User: What surface does this nanobody cover on its target, an actinomycete ChsH2 C-terminal OB-fold domain-containing protein?

Target: MVGKVARDAATAEFFDGTARGELLLRRCHDGHLSSPYATACETCAAADLTATPAKGGGTVVSHAAAHRRDGTTLPLVIVELDEGPWWWSCVVGAEPHEVTTGARVRLHHERADGGSEAVPVFRLVAA

Starting nanobody: QVQLVESGGGLVQAGGSLRLSCAASGFTSIFLMMHWYRQAPGKEREWVAAIKNTGGRTHYADSVKGRFTISRDNAKNTVYLQMNSLKPEDTAVYYCNVKEFLAGGRSEDYWGQGTQVTVSA

Model: It covers a hydrophobic patch of strands, including target Val61, Ile78, Trp86 and Trp88, with Glu80 alongside and a loop carrying Glu42 and Thr43. Numbering is sequential along each chain, not an antibody scheme. All structures and binding outcomes here are computed rather than measured.

User: What does L32W do? Binder Leu32, in CDR1, rests against target Trp86.

Model: The modelled interaction gets stronger, making this mutant the baseline. The new tryptophan only grazes Trp86, but the pose shifts and binder Phe31 gains target Val61, Ser62 and Ile78. The benefit is probably indirect.

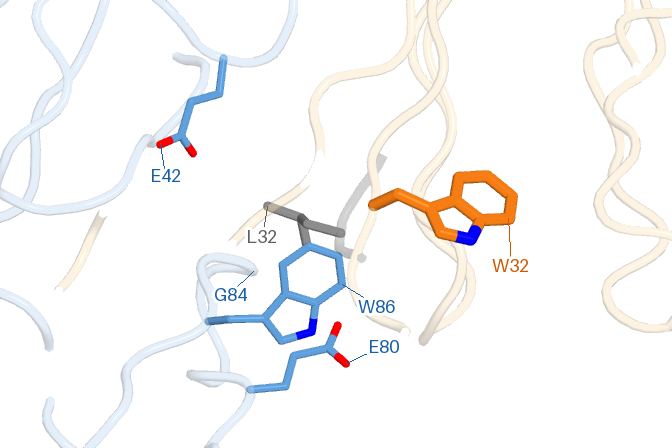
L32W near target Glu42, Glu80, Gly84 and Trp86, with the old side chain gray, the new orange and target residues blue. The close-ups each come from a single predicted structure, whose polar contacts are dashed; the text counts only contacts that most of the models share.

User: And K52G/L102M/G105L? In CDR2, Lys52 forms a salt bridge with target Glu80, hydrogen-bonds to Gly84's backbone and contacts Trp86. In CDR3, Leu102 and Gly105 brush target Trp88 and Tyr37, respectively.

Model: The modelled interface deteriorates sharply, leaving no reliable pose. Losing the lysine's interactions is a plausible cause, though the three substitutions cannot be separated.

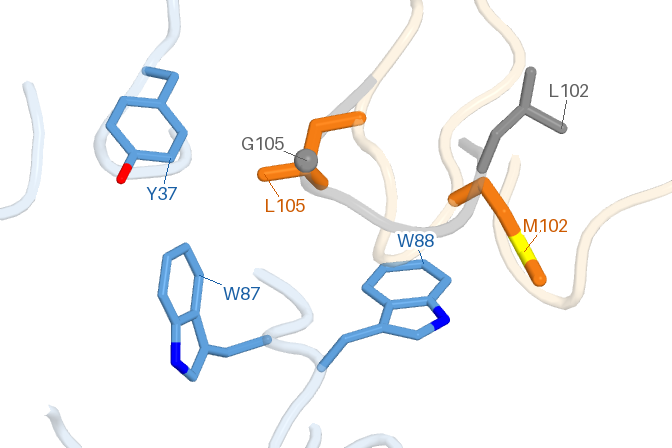
G105L and L102M, overlaid on the baseline pose, near target Tyr37, Trp87 and Trp88.

User: What about F31L? Binder Phe31 lies against target Val61, Ser62, Ile78, Trp86 and Trp88.

Model: This mutant is predicted to bind more tightly and becomes the baseline. Leucine keeps Ile78, Trp86 and Trp88, so a smaller hydrophobic side chain may settle more comfortably among them.

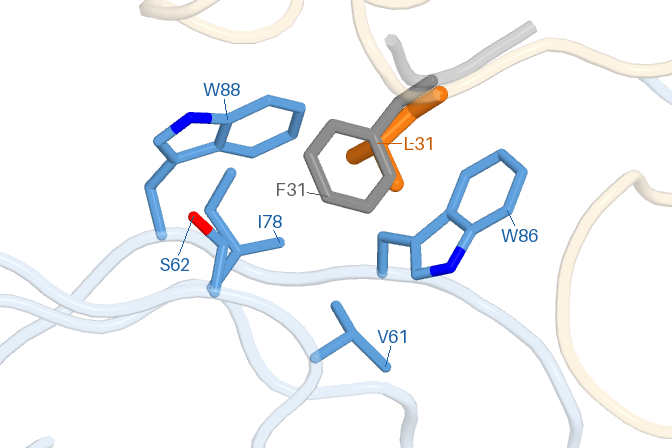
F31L beside target Val61, Ser62, Ile78, Trp86 and Trp88.

User: Binder Met33, in CDR1, contacts target Glu42 and Thr43. How does M33I fare?

Model: The modelled interaction gets weaker. Isoleucine meets target Trp86 instead, suggesting that reaching the loop takes methionine's longer, unbranched chain.

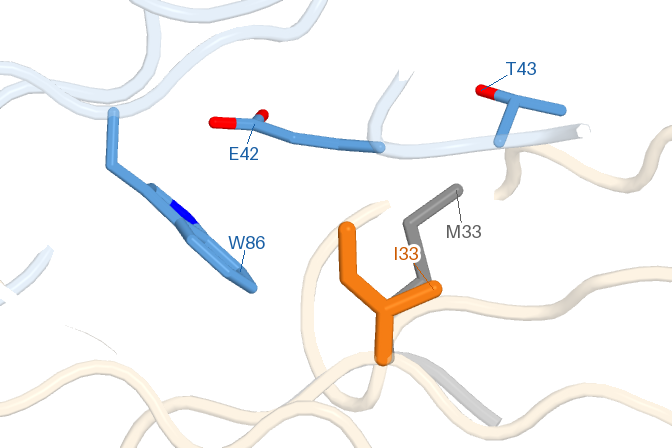
M33I with target Glu42, Thr43 and Trp86.

User: Consider G55E/H59K/F101Y. Binder Gly55 skims target Glu80, His59 sits against target His32 and Thr43, and Phe101 against Glu42 and Trp86.

Model: Predicted binding is far weaker, and the model finds no convincing arrangement. A glutamate near target Glu80 could be repelled, but either other substitution might be responsible.

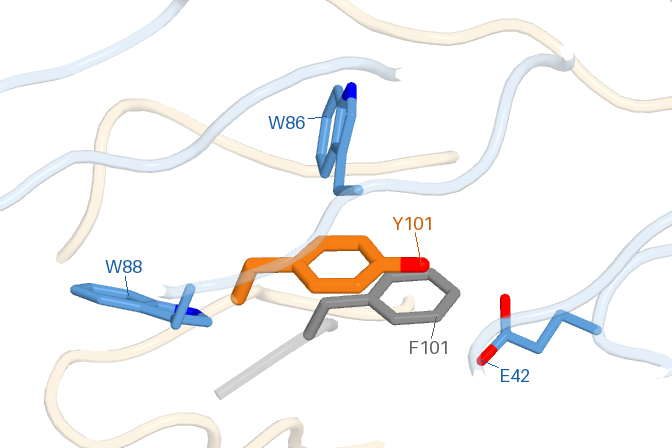
F101Y near target Glu42, Trp86 and Trp88.

User: And G55S, at that same glycine bordering target Glu80?

Model: The modelled interaction is essentially unchanged, so the baseline stays. Serine also just skims Glu80. Binder Met33 gains target Trp86 and binder Tyr37 gains target Ala45, perhaps offsetting binder Arg57's lost contacts with Glu83 and Gly84.

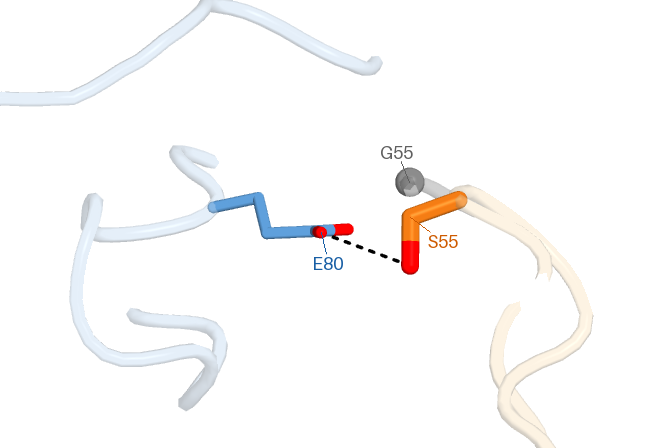
G55S beside target Glu80.

User: What happens with N53K? Binder Asn53, in CDR2, has only marginal contact with target Trp86.

Model: The modelled interface deteriorates badly. Lysine finds no stable partner, binder Thr54 loses its hydrogen bond to Trp86, and binder Arg57 leaves target Glu83 and Gly84. Asparagine may help shape CDR2, though contacts alone hardly explain so large a drop.

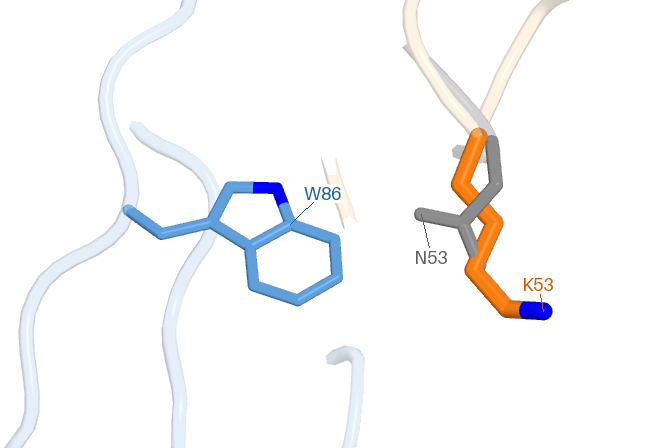
N53K beside target Trp86.

User: How about L31V/T54E/A103L? Binder Leu31 contacts target Ile78, Trp86 and Trp88, Thr54 hydrogen-bonds to Glu80 and Trp86, and Ala103 grazes Trp88.

Model: The mutant is predicted to bind much more weakly, with no dependable pose. Valine shortens a hydrophobic contact and glutamate brings like charge toward target Glu80, but neither effect is isolated.

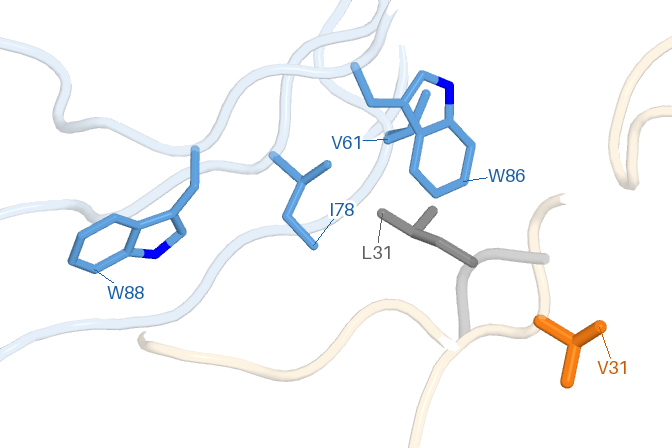
L31V among target Val61, Ile78, Trp86 and Trp88.

User: What of I30R/W32L/G55S? All three binder residues touch lightly: Ile30 at target Ser62 and Ile78, Trp32 at Trp86, and Gly55 at Glu80.

Model: The modelled interface improves, and all three substitutions carry forward, restoring the original Leu32. Arg30 has no lasting target contact, while Leu32 and Ser55 remain peripheral. Binder Thr54 loses its hydrogen bond to Trp86, and Arg57 stops packing against target Glu83 and Gly84. These contacts do not explain the gain, and no single substitution can take credit.

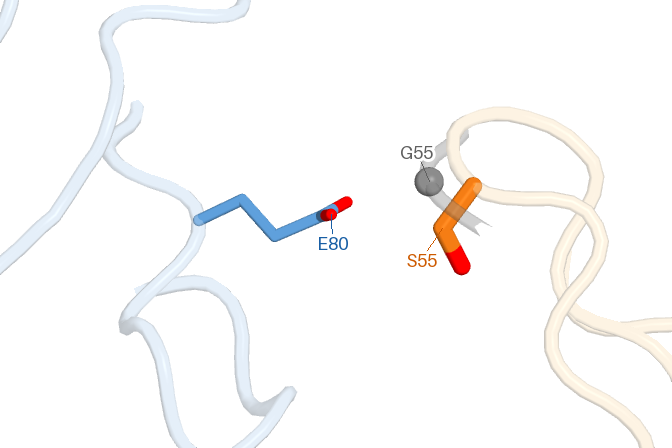
G55S next to target Glu80.

User: Take L32K/F101Y/G105A. Binder Leu32 brushes target Trp86, Phe101 presses on Ile78 and Trp86, and Gly105 brushes Trp88.

Model: Here the modelled interaction gets weaker. Tyr101 keeps Trp86 but trades Ile78 for target Glu42 and Trp88, and binder Lys99 loses Glu42. Lys32 still brushes Trp86, while Ala105 makes no consistent contact. Tyrosine's hydroxyl may draw the ring off Ile78, though the other substitutions could contribute.

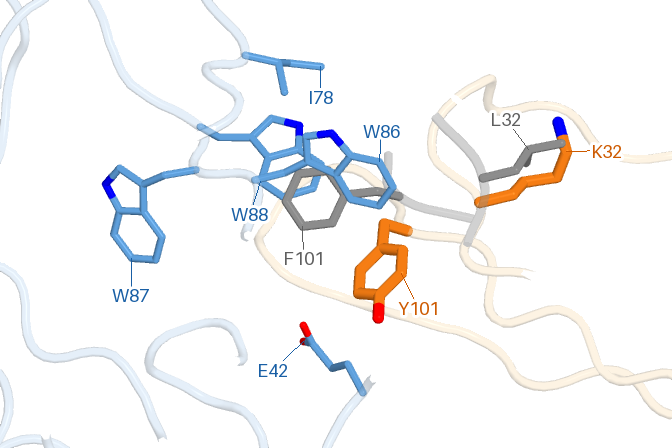
F101Y and L32K near target Glu42, Ile78, Trp86, Trp87 and Trp88.

User: And L31G? Binder Leu31 now nestles against target Val61, Ile78 and Trp86.

Model: Predicted binding falls steeply, and no credible pose emerges. Glycine presumably leaves that hydrophobic patch uncovered and may also loosen CDR1.

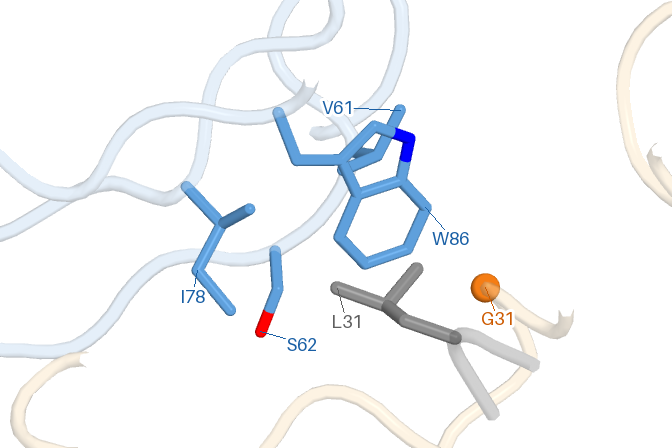
L31G with target Val61, Ser62, Ile78 and Trp86.

User: Binder His35 hydrogen-bonds to target Glu42's backbone and leans on Thr43. What does H35T do?

Model: The modelled interface deteriorates severely, and the binder's placement becomes uncertain. Threonine can form hydrogen bonds too, but is probably too short to reach this backbone.

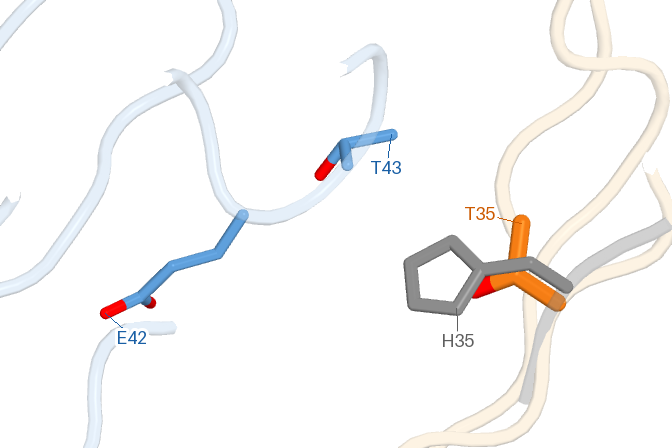
H35T near target Glu42 and Thr43.

User: How does F101M compare? Binder Phe101 rests on target Ile78 and Trp86.

Model: It is predicted to bind more weakly. Methionine keeps both partners, so the difference may lie in the fit: a flat, rigid ring probably suits this surface better than a flexible chain.

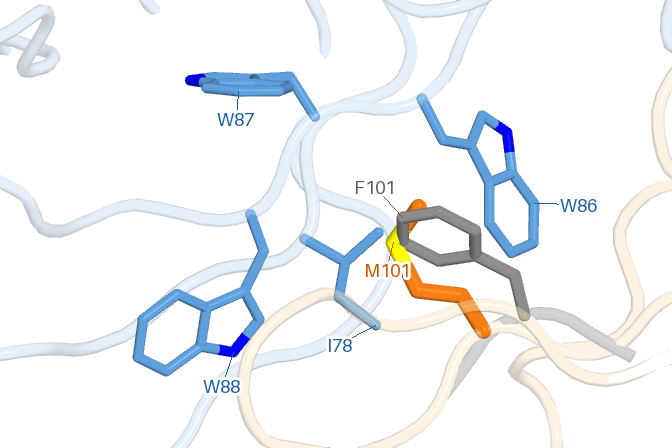
F101M beside target Ile78, Trp86, Trp87 and Trp88.

User: What about L31F/L32Y/S55N? Binder Leu31 covers target Val61, Ile78 and Trp86, while Leu32 grazes Trp86 and Ser55 grazes Glu80.

Model: The modelled interaction holds about level, and the baseline stands. Phe31 adds target Ser62 and Trp88, while Tyr32 and Asn55 stay marginal. Binder Arg30 gains a hydrogen bond to Val61's backbone, Lys52 a salt bridge to Glu80, and Phe101 contact with Trp88. Meanwhile, binder His35, Trp47 and Thr54 lose links to target Thr43, His32 and Glu80, respectively. Gains and losses may cancel.

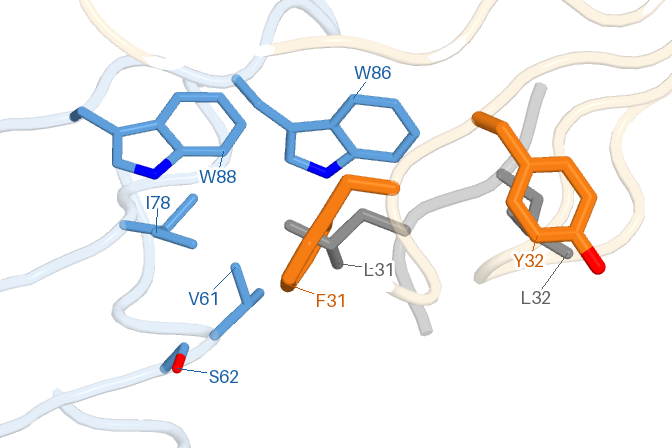
L31F and L32Y near target Val61, Ser62, Ile78, Trp86 and Trp88.

User: And K99E? Binder Lys99, in CDR3, lies against target Glu42.

Model: The modelled interaction gets far weaker, with no trustworthy pose. Reversing the charge likely turns attraction to Glu42 into repulsion.

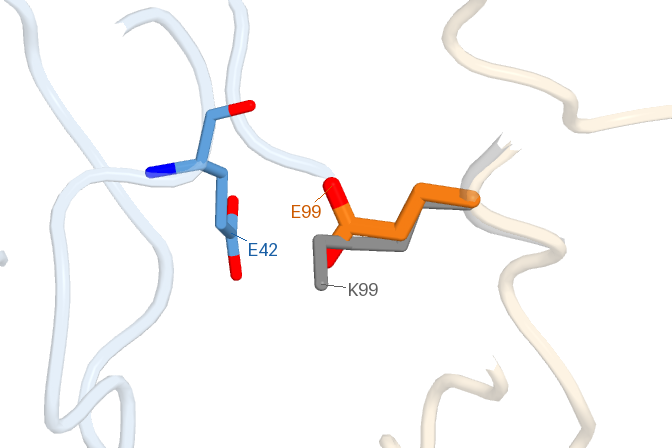
K99E, overlaid on the baseline pose, near target Glu42.

User: What follows from F101V/L102F/A103S? Binder Phe101 contacts target Ile78 and Trp86, Leu102 skims Ile78, and Ala103 skims Ile78 and Trp88.

Model: The modelled interface deteriorates greatly. Val101 only grazes target Ser35, Glu42 and Trp88, while Phe102 brushes Trp88 and Ser103 rests on it. Binder Arg57 loses its hydrogen bond to Glu83's backbone, and Lys99 leaves Glu42. Removing the ring at 101 is a likely contributor, although three residues change together.

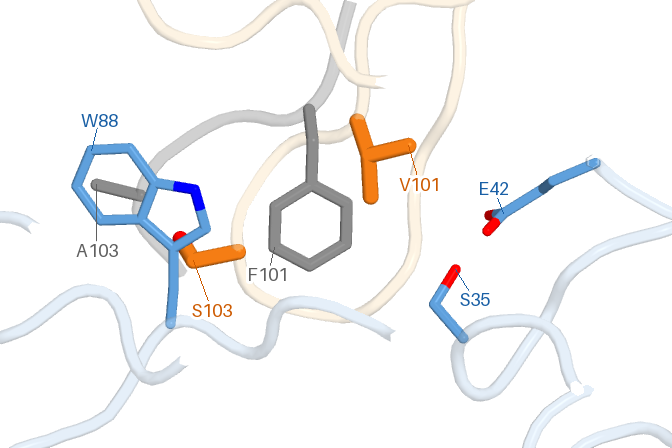
F101V and A103S, with the baseline binder overlaid on the mutant pose, near target Ser35, Glu42 and Trp88.

User: And F101S, replacing that ring on target Ile78 and Trp86?

Model: This mutant is predicted to bind far more weakly. Serine touches Trp86 and hydrogen-bonds to target Trp88, but loses Ile78. Binder Leu31 also loses Ile78 and Trp86, and Trp47 leaves target His32. Binder Leu32 gains Trp86 and Lys52 bridges to Glu80, apparently too little to replace the lost hydrophobic packing.

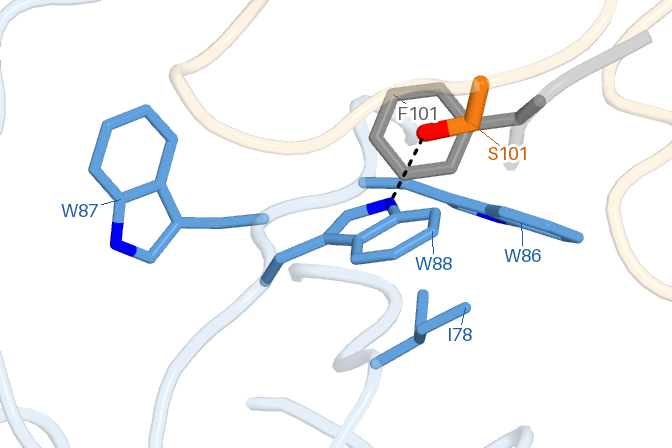
F101S with target Ile78, Trp86, Trp87 and Trp88.

User: Which design is best overall?

Model: The one carrying I30R/F31L/G55S relative to the start. It is predicted to bind far more tightly than the starting nanobody, with a confidently modelled interface.

Final nanobody: QVQLVESGGGLVQAGGSLRLSCAASGFTSRLLMMHWYRQAPGKEREWVAAIKNTSGRTHYADSVKGRFTISRDNAKNTVYLQMNSLKPEDTAVYYCNVKEFLAGGRSEDYWGQGTQVTVSA

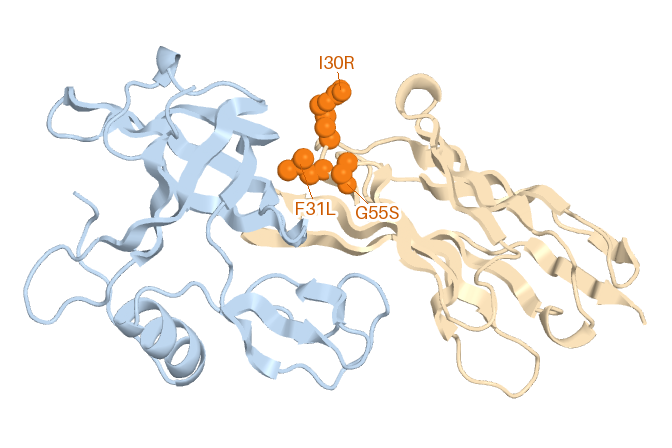
The final complex, with the target pale blue, the binder pale orange and side chains differing from the start as orange spheres.

User: What does this target want from a binder?

Model: The predictions favor hydrophobic cover over target Val61, Ile78 and Trp86, supplied by leucine at binder position 31 and phenylalanine at 101. At the target's Glu42 and Thr43 loop, they favor the binder's flexible Met33, hydrogen-bonding His35 and positive Lys99, supported by framework Tyr37 and Trp47 and by His59.

In CDR2, Asn53 is preferred over lysine. Binder Lys52, Thr54 and Arg57 hydrogen-bond to target Gly84, Glu80 and Glu83, respectively, though their individual worth is untested. Binder positions 32 and 55 appear more tolerant.

The predictions argue against stripping the side chain from 31, removing the ring at 101, branching at 33, shortening 35 or placing negative charge opposite target Glu42.